Design review of a nanobody against an archaeal sliding clamp

The starting design was a 123-residue nanobody modelled against a largely loop-built surface of the DNA polymerase sliding clamp from Candidatus Altarchaeales. All structures and binding effects were computed, not measured.

Target sequence: MFKMFNAKASKVKDLKRAIESISVLVDEGTLNISSNGIDVKVIDPSQIAMGILNIPKSMFEEYTVEGEKDLVAGMNFLELSKLMKRARSDDTIELKIDNKIWIKFKGKTTRTYELGILETSTPSREPKIETVDEIKIAGNLFTDHVKDIEMVSSKIAIEINDKGVLLSGEGDVSDVKIEISDENLIEKNIKEDAKATFSIEYLKNLITAADADTIISLKLKTNSPMVIEYSIGTGGIKYYLAPRIEGV

Starting nanobody: EVQLVESGGGLVKPGGSLRLSCAASGFTFSNYNMAWFRQAPGKEREFVSAILTNGITHYARSVKGRFTISRDNAKNSLYLQMNSLRAEDTAVYYCAATDGSGLATLANQIDYWGQGTLVTVSS

Co-folded model of the target and the binder:
Amino acid sequence: MFKMFNAKASKVKDLKRAIESISVLVDEGTLNISSNGIDVKVIDPSQIAMGILNIPKSMFEEYTVEGEKDLVAGMNFLELSKLMKRARSDDTIELKIDNKIWIKFKGKTTRTYELGILETSTPSREPKIETVDEIKIAGNLFTDHVKDIEMVSSKIAIEINDKGVLLSGEGDVSDVKIEISDENLIEKNIKEDAKATFSIEYLKNLITAADADTIISLKLKTNSPMVIEYSIGTGGIKYYLAPRIEGV
Amino acid sequence: EVQLVESGGGLVKPGGSLRLSCAASGFTFSNYNMAWFRQAPGKEREFVSAILTNGITHYARSVKGRFTISRDNAKNSLYLQMNSLRAEDTAVYYCAATDGSGLATLANQIDYWGQGTLVTVSS
């Protein structure tokens, strides 16, 4: 007998954000579906970034997992992300998993899609990361400044200190520095100064699912992975982003 | 027992070349990401290069274009071709392995280390 999962949601935007938060990293991944919600852990093919997504059952109006044990299903996130772009804000989204994955959008019309269940790897172990600093910043503010750096450089240096946050990029023609004082941070907790440099392409992808109401948490230690975390509805996404290692 | 044994280190003049090798045993080599790290006296161990199980390579900025990482899964061997060597490349070079569940460019994500081989770049 196949285990069955059924869920129904009307909060289309949050589900789009959740799926997008993973699809920026991988084409395929494993859903772990429990009585409490859906969990996804992925690492990108280059192993520069890891994403850990939680979609609690509270994001669904109906949520049913058959049996006493978790359901594990391989998902084509690339295709799921494409399908989710077809969902309208006034649709109801139904997700069913039996021997296949069924996605239904119910609004003015009813559209039903079928995906195969993939054979996928078990989730990666989580990195052993110590961080010393945390800041919280409005998502629109951080996203705008990532775009400012992108105009100049493929890399972003992030420094957290007692004055605030310094974002910088060095390009062939010009350099940019952006100083964000404590008054423009929602929160700052600092044990020591920290600085690391990251790929802007990766960072931009990791904040894609953040919207205007999103508060982004950044945790940092010098030349160590950055921990990026923000809410998606009642759930959330956590990323580990490896720094670009500067030369000798 | 897992073993990583480096060889090929030595003394070389600036602008010269060396080829490092790492012989691996005690694990399924093709399932592991492989990397080189180095440690100069008085400094922390730093990432040099990695080659993932899927063939993707990473290089530290200071060595990109001069160093080439490669692996031979049939021989359970990892290599580092080091060209245009500079004095700042002087260090003990370590072979490293991780099973691909972590971030391969970070020392604290490495499961196994070799003993190291010394490279000295000096006139």

Numbering is sequential along each chain and follows no antibody scheme. The nanobody's CDR1 and CDR2 lay against the target loop from Pro45 to Ile48. CDR3 reached target Pro127, Pro225 and Ala242 and made polar contacts with Arg125 and Lys128, while framework Arg61 sat near the like charge of target Lys155.

The first candidate, p.Asn33Leu, replaced a CDR1 residue that hydrogen-bonded to target Gln47. Predicted binding was reduced, and no reliable pose emerged. Leucine cannot form that side-chain bond, which may explain the loss.

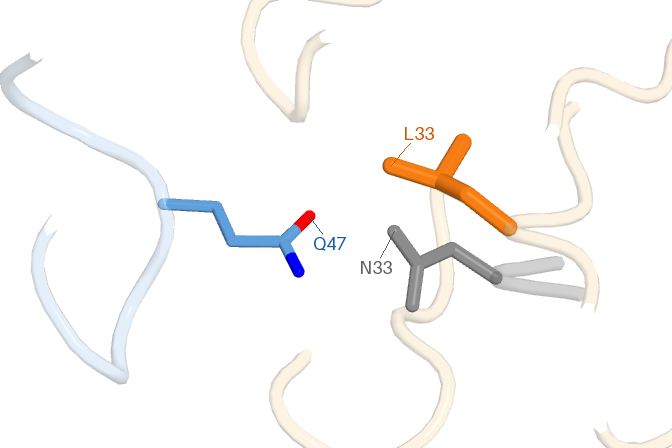
The p.Asn33Leu change beside target Gln47, with the old side chain gray, the new one orange and the target blue. Here and below, any dashes link polar atoms that lie close in one sampled model; the discussion ignores those that don't recur across predictions.

In CDR3, p.Gly102Tyr was paired with p.Ala107Val. Gly102 had only grazed target Ile43 and Gln47, and Ala107 had no consistent contact. Predicted affinity was much higher, and this candidate became the parent. Tyr102 lay along target Arg125, Glu126 and Pro127 and hydrogen-bonded to the Glu126 backbone, while Val107 found no lasting partner. The added aromatic surface was a plausible cause, although neither change was tested alone.

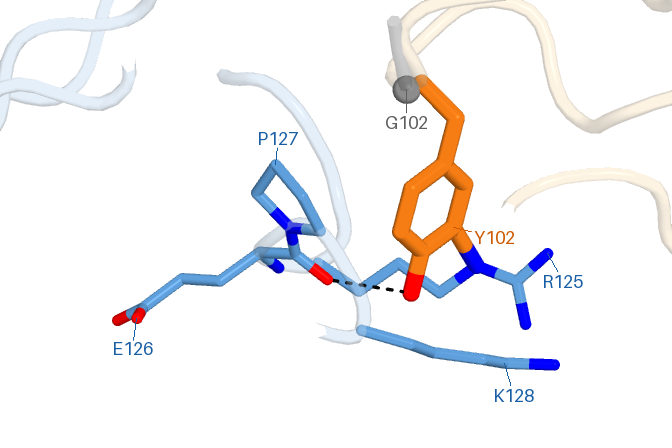
The p.Gly102Tyr change with target Arg125 to Lys128.

The CDR2 change p.Ile56Leu altered a residue resting on target Pro45 and Ser46. It was predicted to be strongly deleterious. Leu56 kept only Ser46, which binder Leu52 no longer touched, although binder Arg61 gained a backbone hydrogen bond to target Gly247. Moving the side-chain branch probably disturbed a close fit.

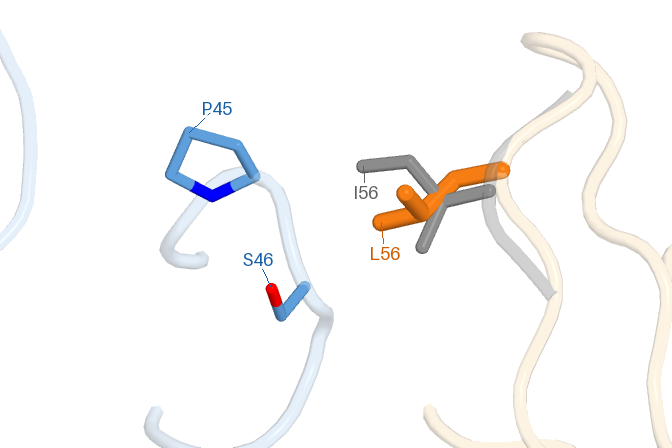
The p.Ile56Leu change with target Pro45 and Ser46.

The next candidate combined p.Leu52Asn and p.Leu106Val. Leu52 had covered target Ser46 and Gln47, and Leu106 had touched target Pro225. The pair was predicted to bind far worse and could not be placed with confidence. Both changes removed nonpolar surface, a likely cost.

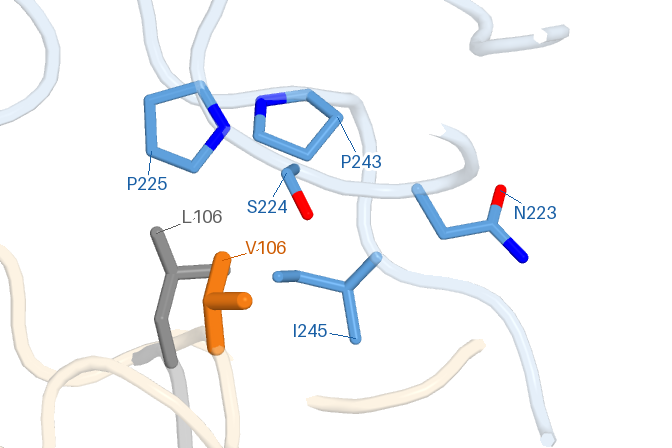
The p.Leu106Val change near target Pro225, Pro243 and Ile245.

Changes p.Gly100Leu and p.Asp111Tyr came together. The Gly100 backbone had hydrogen-bonded to target Gln47, and Asp111 had formed salt bridges with target Arg125 and Lys128. Predicted binding was greatly reduced, with no dependable pose. Lost charge pairing, crowding at the former glycine, or both could have been responsible.

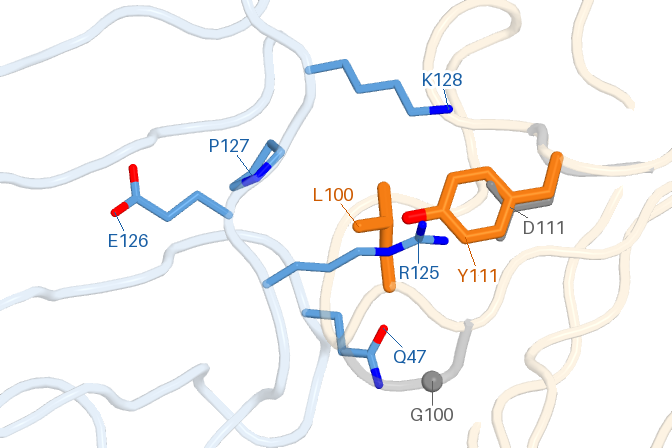
Changes p.Gly100Leu and p.Asp111Tyr laid onto the parent's pose, near target Gln47, Arg125 and Lys128.

With p.Gln109Asn, a side chain that touched target Pro127 and Lys128 and bonded to the Lys128 backbone was shortened. Predicted affinity was lower. Only the Pro127 contact remained, suggesting that the amide needed glutamine's reach.

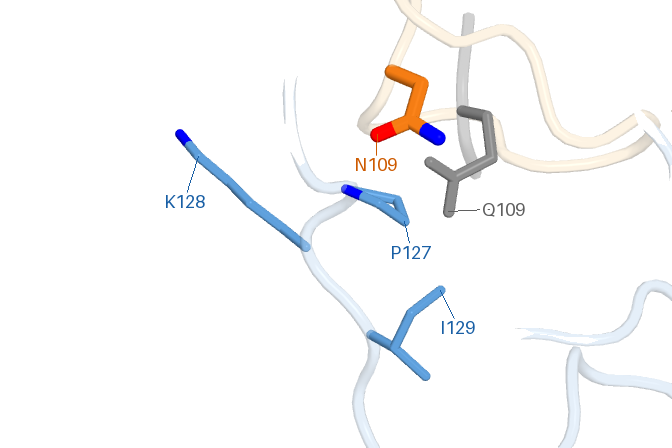
The p.Gln109Asn change with target Pro127 to Ile129.

Another candidate joined p.Asn54Leu to p.Tyr102Asn. Asn54 had hydrogen-bonded to the backbone of target Pro45, and Tyr102 had lined target Arg125 to Pro127. The combination was predicted to weaken binding sharply, and its placement was uncertain. It sacrificed both a polar anchor and a ring, and either might have mattered.

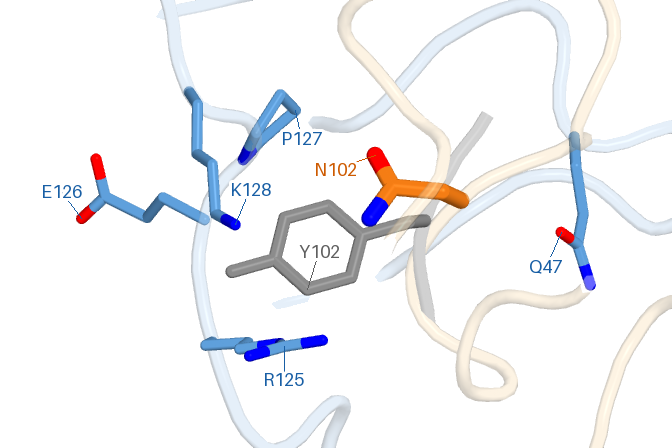
The p.Tyr102Asn change laid onto the parent's pose, with target Gln47 and Arg125 to Lys128.

The change p.His58Glu replaced a CDR2 ring that leaned on target Ser46 and Ile48 and bonded to the Ser46 backbone. Predicted affinity was far lower, and no convincing pose was found. Glutamate, which is charged and normally donates no side-chain hydrogen bond, probably could not fill histidine's role.

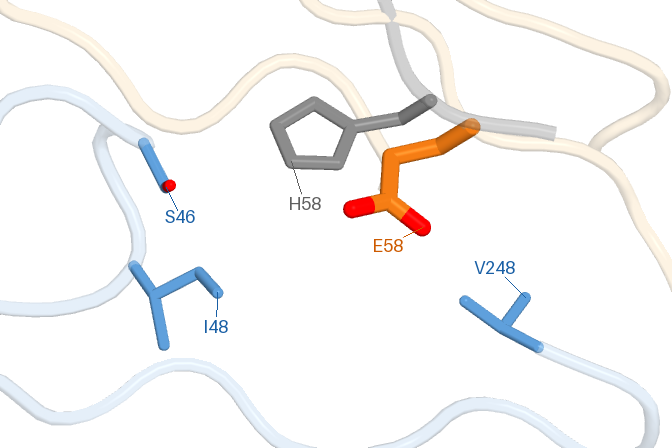
The p.His58Glu change with target Ser46, Ile48 and Val248.

Next, p.Asn33Tyr and p.Leu52Gly altered the hydrogen-bond partner of target Gln47 and the leucine covering target Ser46 and Gln47. Together they were predicted to be highly deleterious. No reliable complex emerged, perhaps because extra bulk at one position and a gap at the other spoiled the fit around this loop.

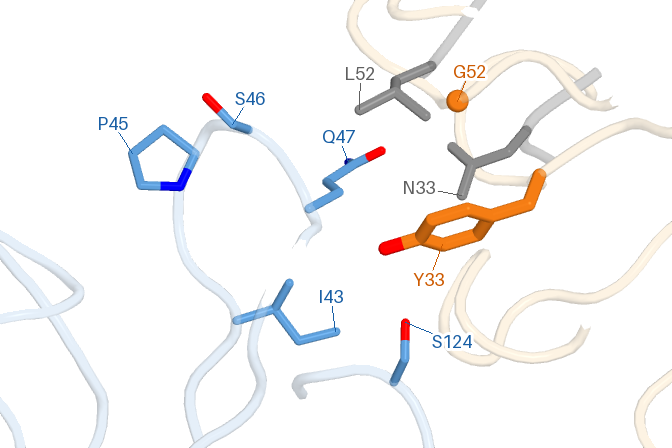
Changes p.Asn33Tyr and p.Leu52Gly around target Pro45, Ser46 and Gln47.

In CDR3, p.Leu103Phe enlarged a residue touching target Gln47, Ile48 and Ala242. Predicted binding was improved, and the change was carried forward. Phe103 kept Gln47 and Ile48, left Ala242 and reached target Ile43, Ala49, Met50 and Pro127. Binder Tyr102 also gained Met50, and the backbone of binder Gln109 bonded to target Arg125. The ring apparently filled this hydrophobic patch more completely.

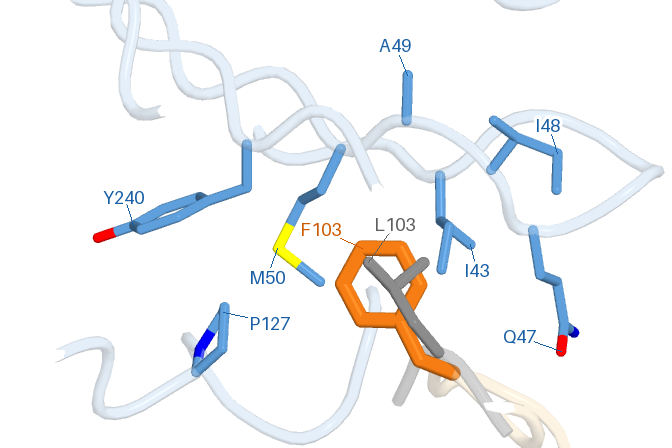
The p.Leu103Phe change among target Ile43, Gln47 to Met50, Pro127 and Tyr240.

On this parent, p.Tyr102Leu was combined with p.Gln109Asn. Tyr102 had touched target Met50, Arg125 and Pro127, while Gln109 had engaged target Arg125, Pro127 and Lys128. The candidate was predicted to bind much worse. Leu102 settled into the hydrophobic patch, binder Phe103 traded target Met50 for Tyr240, and Asn109 kept only the bond to the Lys128 backbone. Both changed residues lost Arg125, a possible cause. Since p.Gln109Asn alone had already lowered predicted affinity, the leucine's share was unclear.

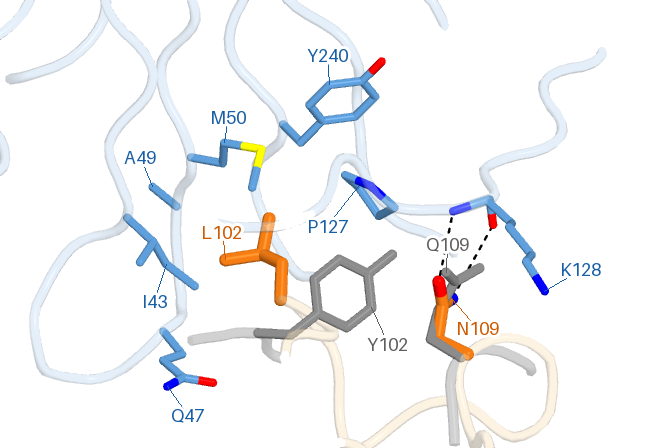
Changes p.Tyr102Leu and p.Gln109Asn near target Ile43, Met50, Pro127, Lys128 and Tyr240.

Changes p.Ser101Trp and p.Thr105Leu replaced a serine bonded to the backbone of target Ser124 and a threonine touching target Ile245. Predicted binding was markedly reduced. Trp101 entered the hydrophobic patch and Leu105 added target Val248, but the pose shifted. Binder Thr98 and Tyr102 lost contacts with target Arg125, and binder Gly100 lost its bond to target Gln47. The added bulk may have displaced more useful interactions than it supplied.

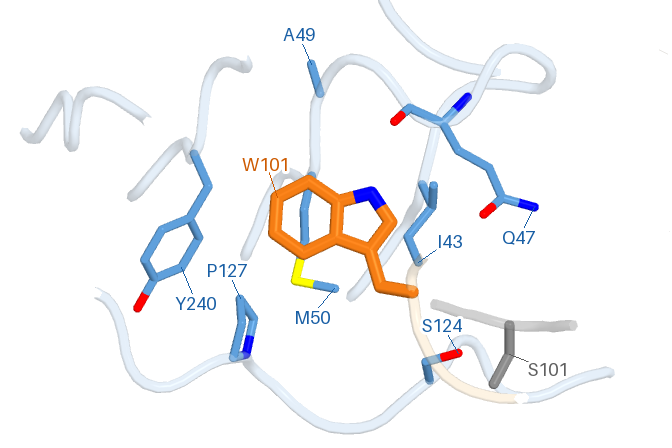
The p.Ser101Trp change, with the parent laid onto the new pose, near target Ile43, Gln47, Met50, Ser124 and Tyr240.

The change p.Ala104Asp put a charge where alanine had only brushed target Gln47. It was predicted to be beneficial and gave the new parent. Asp104 and binder Asp99 both formed salt bridges with target Arg125, and binder Arg61 was no longer near target Lys155. Binder Gly100 and Ser101 lost hydrogen bonds, while the Tyr102 backbone gained one to target Gln47. Better charge complementarity probably outweighed the losses.

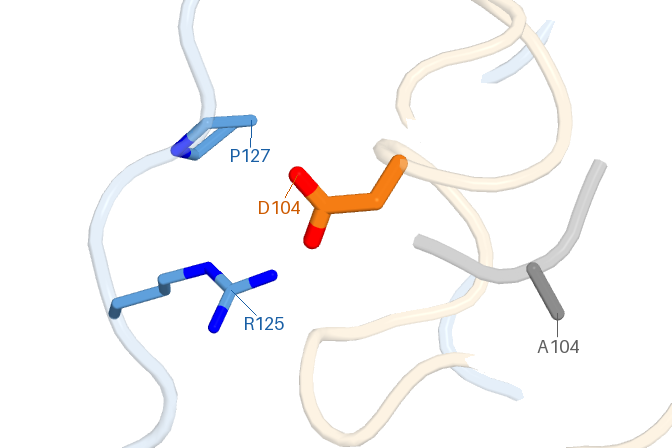
The p.Ala104Asp change, with the parent laid onto the new pose, beside target Arg125 and Pro127.

Then p.Leu52Asn was tried alone, at the leucine covering target Ser46 and Gln47. Predicted affinity was far lower, with no trustworthy pose. Asparagine is similar in size but polar, so the position seemed to need nonpolar packing, consistent with the earlier paired changes to asparagine and glycine.

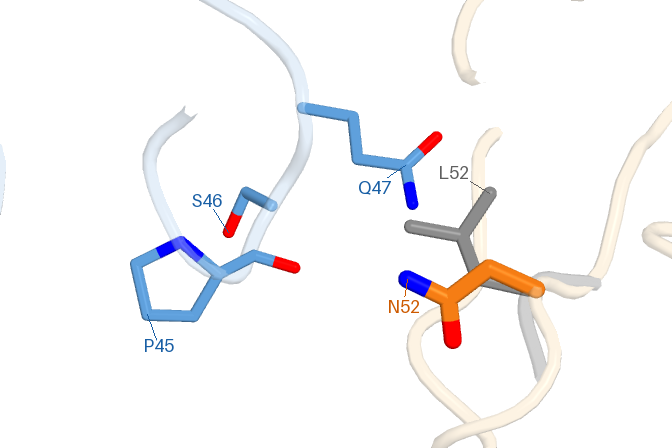
The p.Leu52Asn change laid onto the parent's pose, with target Pro45 to Gln47.

The pairing of p.Asp104Asn with p.Leu106Ile neutralized a partner of target Arg125 and reshaped a residue lying against target Ala242 and Ile245. It was predicted to weaken binding greatly. Asn104 and Ile106 merely skimmed target Gln47 and Ile48, respectively. The pose shifted, and binder Arg61 left target Ile245 and Glu246 to sit near Lys155 again. Either the missing charge or the altered branching could have driven this rearrangement.

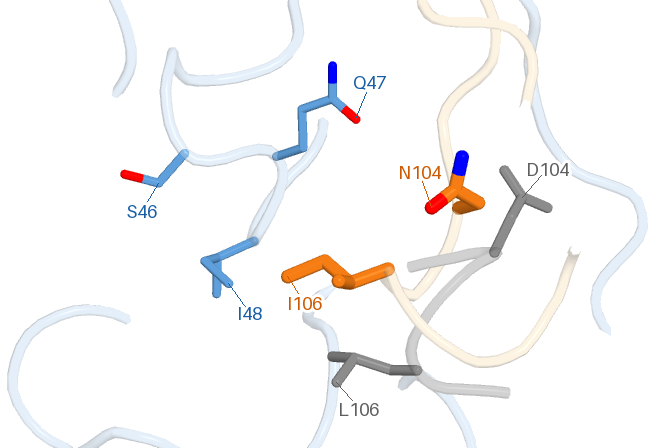
Changes p.Asp104Asn and p.Leu106Ile, with the parent laid onto the new pose, near target Ser46 to Ile48.

The change p.Gln109Glu replaced the amide bonded to the backbone of target Lys128. Predicted binding was essentially unchanged, and the parent was retained. Glu109 made only glancing contact with target Arg125 and Lys128. Attraction to these basic residues may have offset the lost bond, but the contacts alone did not explain the result.

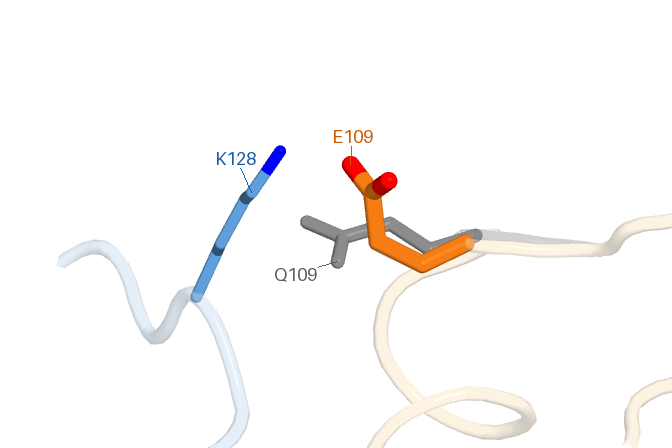
The p.Gln109Glu change beside target Lys128.

The best design overall carried p.Gly102Tyr, p.Leu103Phe, p.Ala104Asp and p.Ala107Val. It was predicted to bind far better than the starting nanobody, with a confidently modelled interface.

Final nanobody: EVQLVESGGGLVKPGGSLRLSCAASGFTFSNYNMAWFRQAPGKEREFVSAILTNGITHYARSVKGRFTISRDNAKNSLYLQMNSLRAEDTAVYYCAATDGSYFDTLVNQIDYWGQGTLVTVSS

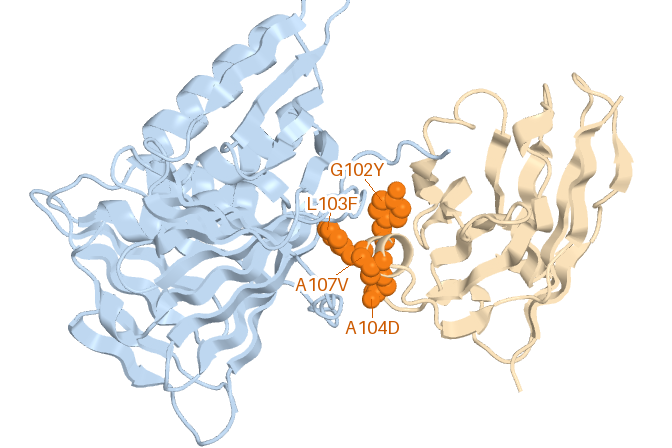
The final complex, with the target pale blue, the binder pale orange and side chains that differ from the start as orange spheres.

Against this target, the predictions favored an aromatic CDR3 with acidic support. In the final model, binder Phe103 sat among hydrophobic target residues including Ile43, Ile48, Pro127, Tyr240 and Leu241, and binder Tyr102 lay against target Gln47, Ile48 and Ala242. Binder Asp99, Asp104 and Asp111 paired with target Arg125. Binder Leu106 and Val107 added nonpolar contacts, though neither was tested alone, and framework Glu46, Phe47 and Arg61 held the target's C-terminal tail.

Around the target loop from Pro45 to Ile48, the predictions favored keeping the binder's original residues: Asn33, Asn54 and His58 for hydrogen bonds, and Leu52 and Ile56 for closely fitted nonpolar packing. Binder position 109 accepted glutamine or glutamate better than the shorter asparagine. The models argued against disturbing these loop contacts, even with an isomer, and against the paired changes that removed a CDR3 aspartate or added bulk at positions 101 and 105.